# A minibinder against a Bifidobacterium ATP-binding protein

The surface this binder covers on its target, an ATP-binding protein from Bifidobacterium, consists of a strand edge, a neighbouring helix and the loop between them. The 69-residue minibinder pairs its fourth strand with that edge and lays its own helix alongside.

Target sequence: MFVADFLRELFGNIARYADPTQRYVVLVSAAQDHVTIDVTDRPRQGGTTLEGRHSGLAYYRERVLHAHGDWDVREKRGQWVLHASVPVDNAG

Starting binder: PPIRVRVSQDGDEQVIDLDGDLPRRVRIRNDGDTFHFRHEFDGPPPPDVQRAQLRVALELLLDALAQVL

Folding the sequences together gives this model.
Amino acid sequence: MFVADFLRELFGNIARYADPTQRYVVLVSAAQDHVTIDVTDRPRQGGTTLEGRHSGLAYYRERVLHAHGDWDVREKRGQWVLHASVPVDNAG
Amino acid sequence: PPIRVRVSQDGDEQVIDLDGDLPRRVRIRNDGDTFHFRHEFDGPPPPDVQRAQLRVALELLLDALAQVL
Repeated sequence: MFVADFLRELFGNIARYADPTQRYVVLVSAAQDHVTIDVTDRPRQGGTTLEGRHSGLAYYRERVLHAHGDWDVREKRGQWVLHASVPVDNAG
Repeated sequence: PPIRVRVSQDGDEQVIDLDGDLPRRVRIRNDGDTFHFRHEFDGPPPPDVQRAQLRVALELLLDALAQVL
């Protein structure tokens, strides 16, 4: 399932790139026709976290946008923030 | 290393404590047709076990999502 692989990558990114001593939050909401995902963490010092995450997430960004979902990734004030809304067609 | 899991109920919300540390909670709520999952860490710095706790939280999320999707 696409959403499951996406979530595995997001949790892997927290493990690889987030400062383990700082706060992080993962919020997932699932309705019948879409899944909303919000992730916030603080990247570790001394690593290239933004480029590493962009490379690993490029496939998922393309899939979400191709499905007419929402995708917003930014880094500001030392926080990495992702919002994605992923349409799911669950006729049954 | 093994992760201890404790499950409790807070109103409509299932609360899952990983390794007994409150800041590493998983909260799951199924509100009619909408599923909500929250996992956060907001407390003292964890030791080297954070990766295992993230893995357990992910497995809980995926198991719950499979039941509603």

All structures and binding effects here are computed, not measured. Each mutant is built on and compared with the current lead, the best design so far.

## L62P

L62, on the binder's helix, rests against the target's A4, L7 and R8. Carrying L62P, the binder is predicted to interact far more weakly than the starting design. No reliable bound arrangement emerges, probably because proline, lacking a backbone NH, disrupts the helix.

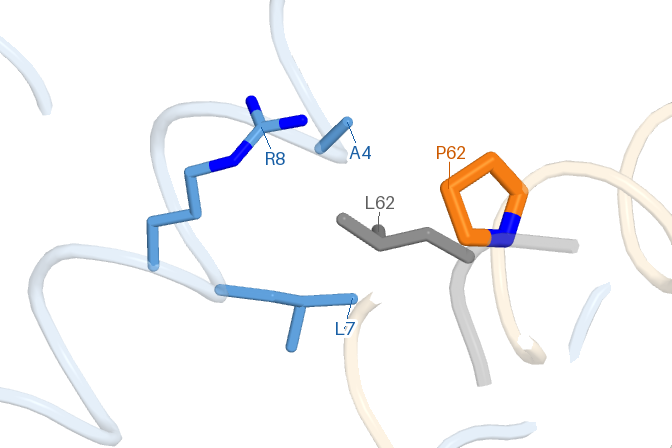
L62P beside target A4, L7 and R8, with the old side chain gray, the new one orange and target residues blue. The close-ups each come from a single predicted structure, whose polar contacts are dashed; a bond that most other predictions lack is treated as absent in the text.

## F35S/F37Y

On the binder's pairing strand, F35 contacts target A30, and F37 contacts target F11 and V28. The computed verdict on F35S/F37Y is an impaired binder. Its placement becomes uncertain. Both swaps add polarity at nonpolar contacts, a plausible cost, but neither can be blamed alone.

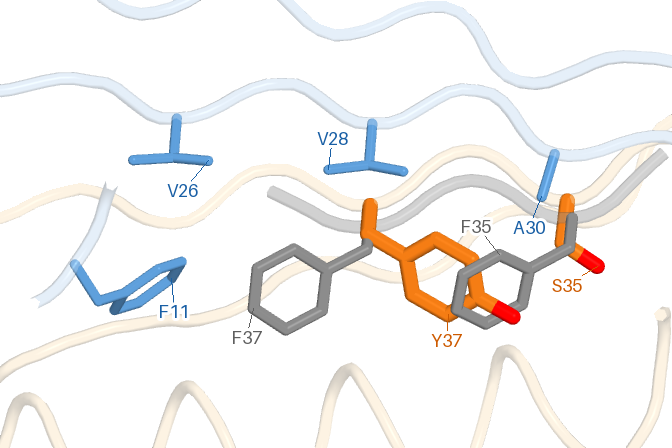
F35S/F37Y with target F11, V26, V28 and A30.

## Q50V

The binder's helical Q50 leans on target P20. After Q50V, the binder is expected to hold on about as tightly as the current lead. Valine only grazes target P20 and Y24, suggesting that close contact here contributes little.

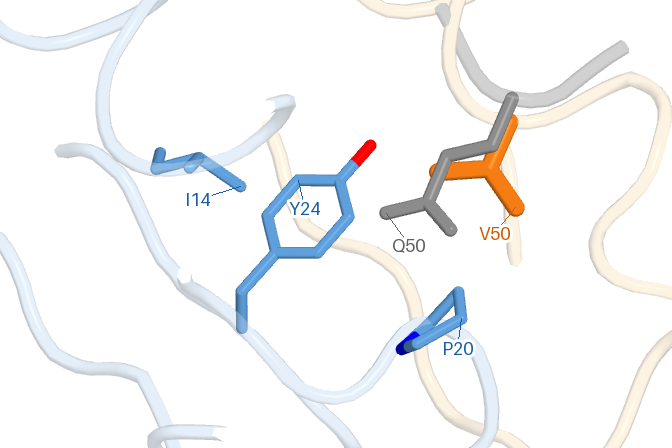
Q50V near target I14, P20 and Y24.

## R51M

R51, next along the binder's helix, brushes target A15. With R51M, the modelled interaction matches that of the current lead. Methionine settles against A15, but this small nonpolar contact apparently brings no net gain.

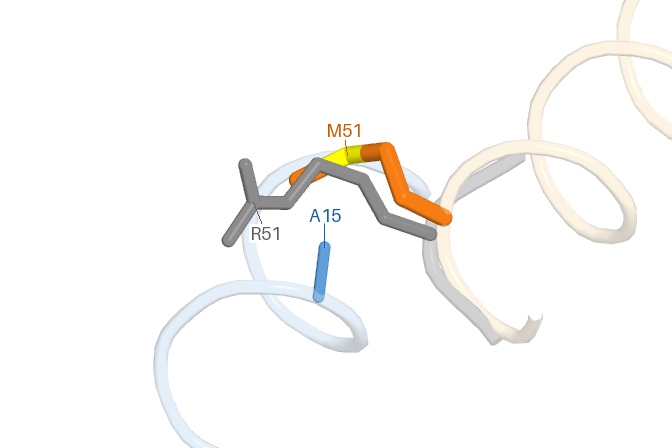
R51M beside target A15.

## F41K

F41 ends the binder's pairing strand, touching target Q22 and Y24 and sharing a backbone hydrogen bond with the latter. For F41K, the prediction is an improved binder, which becomes the current lead.

Lysine keeps both interactions with Y24 and hydrogen-bonds to the target backbone at P20 and Q22, although binder D42 loses contact with target R23. The loop's carbonyl oxygens probably favor a flexible donor over a phenyl ring.

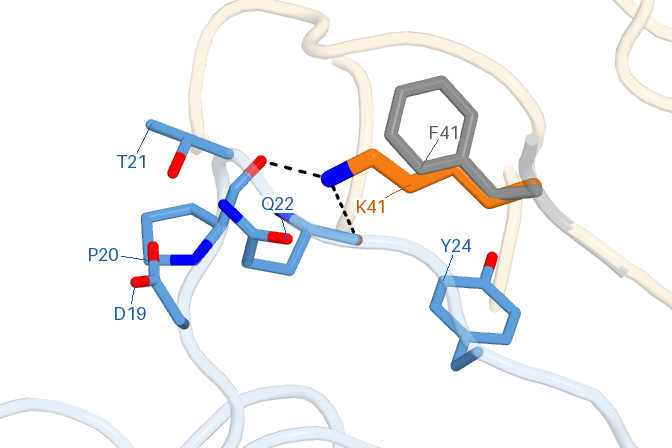
F41K with target D19, P20, T21, Q22 and Y24.

## E40V

In the current lead, strand residue E40 lies against target V25 and forms a salt bridge with target R23. After E40V, the predicted grip is about as tight as before. Valine keeps the V25 contact, and its preference for strands may offset the lost bridge. E40 stays.

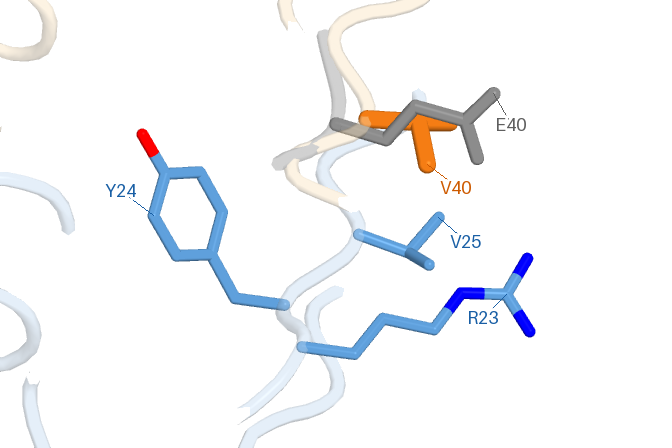
E40V beside target R23, Y24 and V25.

## L54N

From the binder's helix, L54 nestles among target F11, I14, A15 and Y24. Carrying L54N, the binder has a far weaker computed interaction than the current lead. It cannot be placed with confidence. Burying a polar amide in this hydrophobic pocket likely costs hydration with little in return.

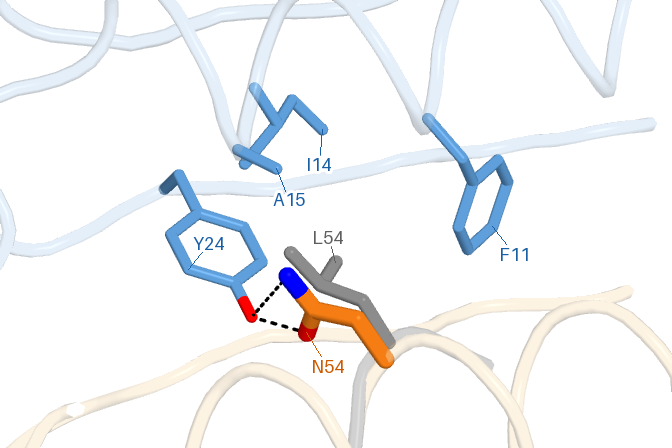
L54N among target F11, I14, A15 and Y24.

## A57G

The binder's helical A57 makes glancing contact with target F11. The predicted verdict on A57G is impaired binding. Glycine remains near F11, and binder L65 and L69 gain contacts with target V28 and M1, respectively. However, binder F37 loses its packing against target F11, as does binder Q50 against target Y24. Glycine may loosen the helix and shift its seating.

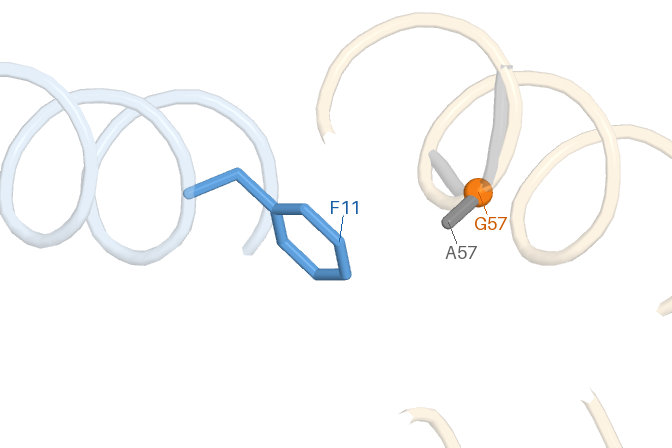
A57G beside target F11.

## L61V

L61 reaches from the binder's helix to target L7, F11 and V28. After L61V, the binder is modelled as holding on more loosely than the current lead. Valine touches the same residues, but binder F37 no longer rests on F11. A shorter, beta-branched side chain probably fills this space less well and suits the helix less.

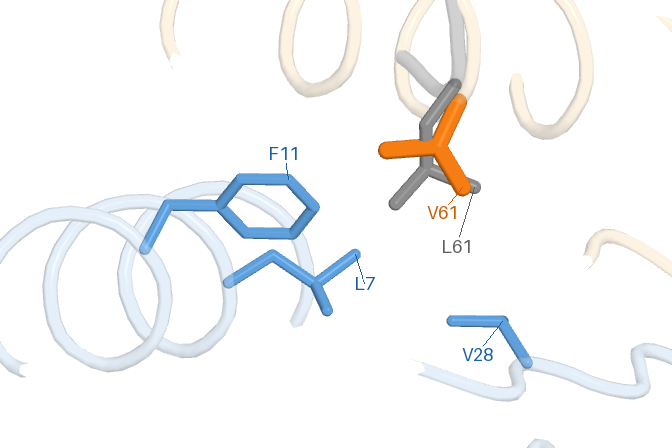
L61V with target L7, F11 and V28.

## H39D

On the binder's strand, H39 lies against target Y24, hydrogen-bonds to it, and pairs with the backbone of target V26. With H39D, the predicted interaction is far weaker than the current lead's. No dependable pose is found. Aspartate removes the ring and likely forces a charge into a sheltered site.

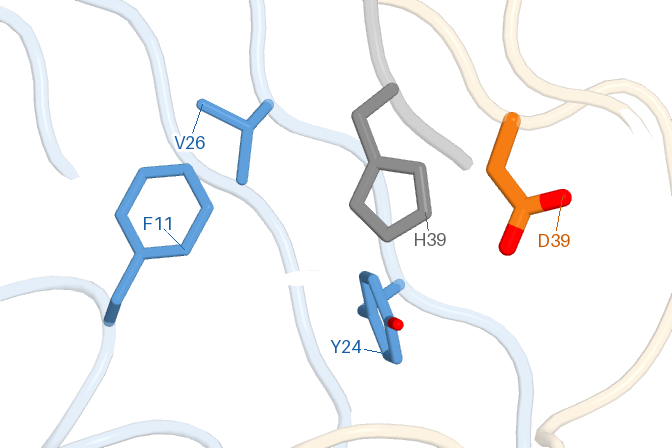
H39D, laid onto the earlier design's pose, with target F11, Y24 and V26.

## F35L

Binder F35 meets target A30 through both packing and a backbone hydrogen bond. Computation rates F35L an improved binder, and the swap is carried forward. Leucine preserves both interactions, while binder H36 loses its hydrogen bond to target S29. These contacts do not explain the gain, though a smaller hydrophobic group may fit more comfortably.

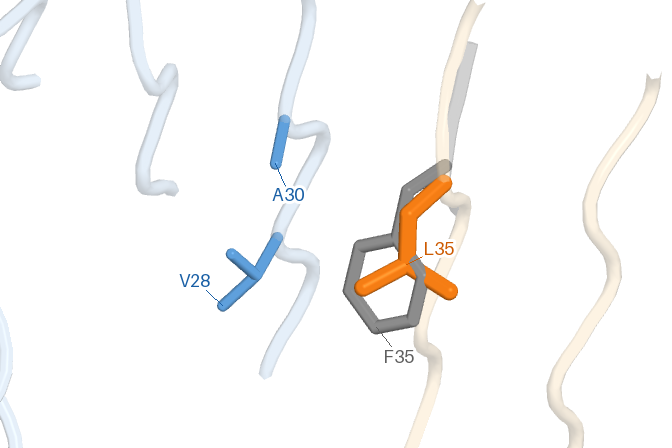
F35L near target V28 and A30.

## L58W

The binder's L58 sits helix to helix against target L7, R8 and F11. After L58W, the expected hold is looser than the current lead's. Tryptophan keeps those partners, but binder L62 loses L7 and R8, suggesting that the bulky ring props the helices apart.

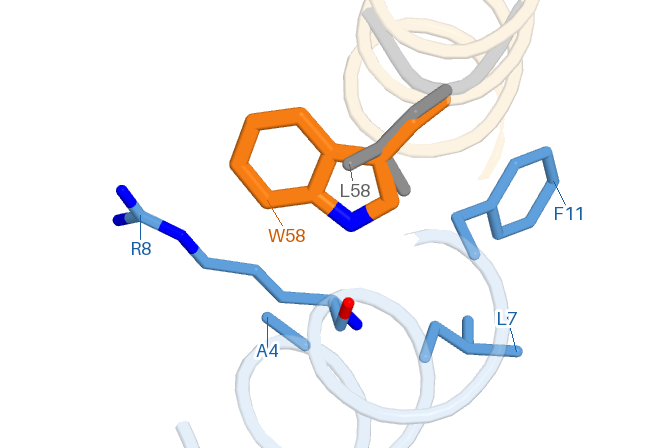
L58W with target A4, L7, R8 and F11.

## P45V

P45, in the loop before the binder's helix, only skims target P20. Carrying P45V, the binder forms a far stronger predicted interaction and becomes the current lead.

Valine makes a backbone-to-backbone hydrogen bond with P20. Binder Q50 also closes on P20, and binder D42 regains target R23. The benefit plausibly comes from the main chain, since replacing proline frees the loop and supplies an NH donor.

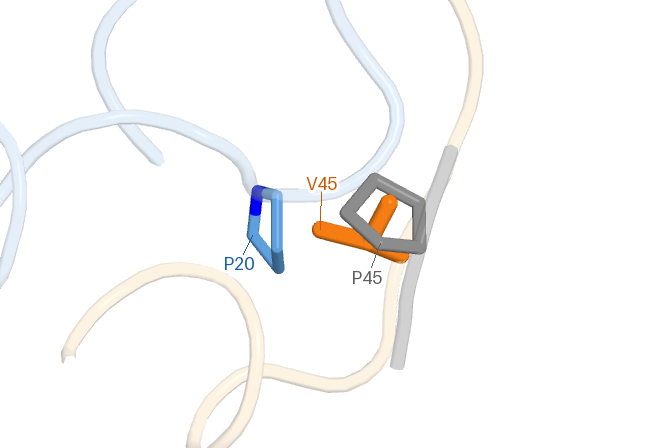
P45V beside target P20.

## K41R

Binder K41 hydrogen-bonds to the target backbone at P20, Q22 and Y24, and rests against Y24. The modelled verdict on K41R is an impaired binder. Arginine retains these interactions, yet binder V45 loses its bond to P20, and binder P47 and Q50 lose their packing against P20 and Y24, respectively. The larger charged group seems to displace its neighbours.

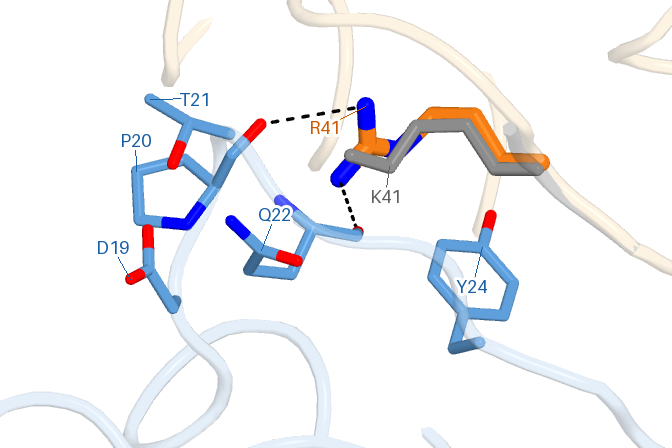
K41R with target D19, P20, T21, Q22 and Y24.

## E40V alongside L35 and V45

Binder E40 still bridges to target R23 and touches target V25. After E40V in this setting, the binder is predicted to hold on about as tightly as the current lead. Again only the V25 contact survives, so the salt bridge appears dispensable. The swap is not kept.

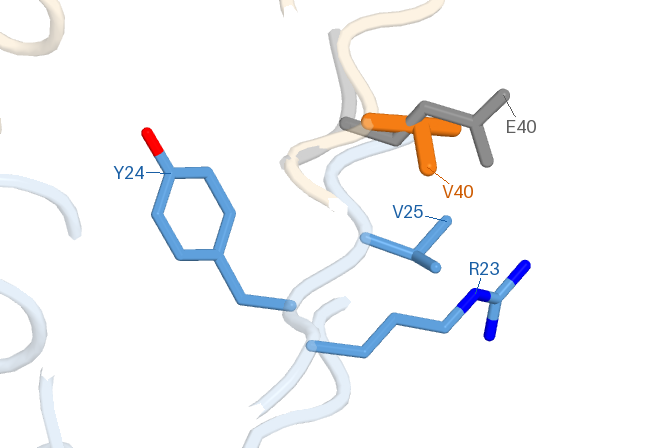
E40V with target R23, Y24 and V25.

## P46T

The binder's loop residue P46 has no lasting target contact. With P46T, the computed interaction matches that of the current lead, which stands. Threonine grazes target P20, and binder Q50 gains hydrogen bonds to the target backbone at I14 and A18. These may merely replace bonds to water.

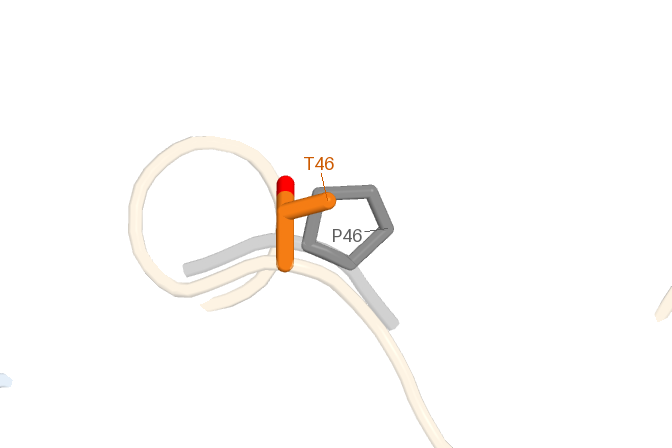
P46T, with no target residue close enough to be drawn.

## L58V

Binder L58 again starts against target L7, R8 and F11. For L58V, the prediction is an equivalent binder, so leucine stays. Valine keeps those contacts, binder A57 settles onto F11, and binder E59 forms a salt bridge with R8. Closer approach by these neighbours may compensate for the smaller side chain.

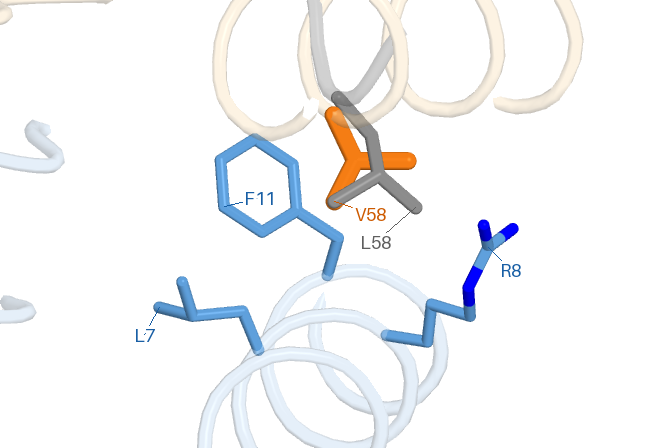
L58V beside target L7, R8 and F11.

## R24A/T34V

R24, on the binder's third strand, has no steady partner on the target, while T34, on its fourth, touches target S29. After R24A/T34V, the binder is predicted to hold on more tightly than the current lead, and both swaps are kept.

Binder A24 likewise makes no steady contact, and V34 only brushes target A30 and A31. Binder F37, D42 and R51 lose their packing against target F11, R23 and A15, respectively. The contacts do not account for the gain, and neither swap can be credited alone.

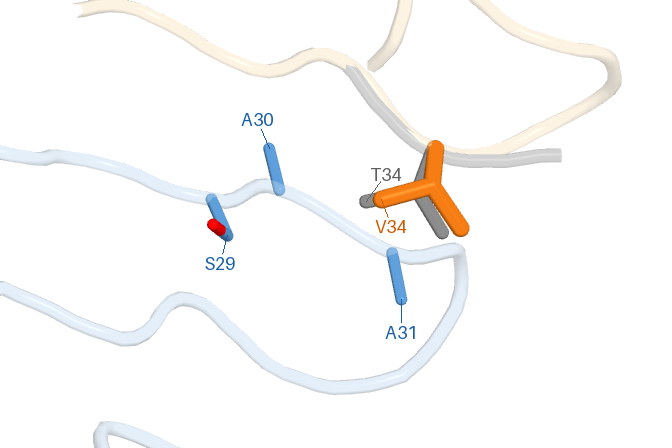
T34V with target S29, A30 and A31.

## What this target wants from a binder

The best design overall carries R24A/T34V/F35L/F41K/P45V. Its interface is confidently modelled, and its predicted binding is far better than the start's.

Final binder: PPIRVRVSQDGDEQVIDLDGDLPARVRIRNDGDVLHFRHEKDGPVPPDVQRAQLRVALELLLDALAQVL

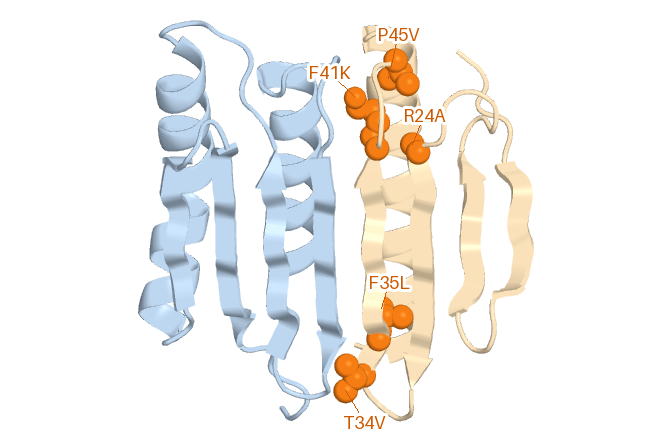
The whole final complex, with the target pale blue, the binder pale orange and side chains that differ from the start as orange spheres.

The predictions favor a binder strand whose positions 35, 37, 39 and 41 pair with the backbone of target A30, V28, V26 and Y24. Among the binder residues tried, they prefer leucine at 35, histidine at 39 and lysine at 41, where it reaches the target loop's backbone. Phenylalanine remains at 37, though it is never varied alone. Valine is strongly preferred to proline at 45, even though its hydrogen bond is not evident in the final complex.

On the binder's helix, the predictions favor leucines at 54, 61 and 62, alanine at 57, and leucine or valine at 58, covering the hydrophobic patch around target L7 and F11. Binder positions 40, 46, 50 and 51 tolerate the swaps tried. The changes to avoid, by these predictions, are proline or glycine within the contacting helix, asparagine at 54, aspartate at 39, added polarity at 35 and 37 together, a shorter side chain at 61, and extra bulk at 41 or 58.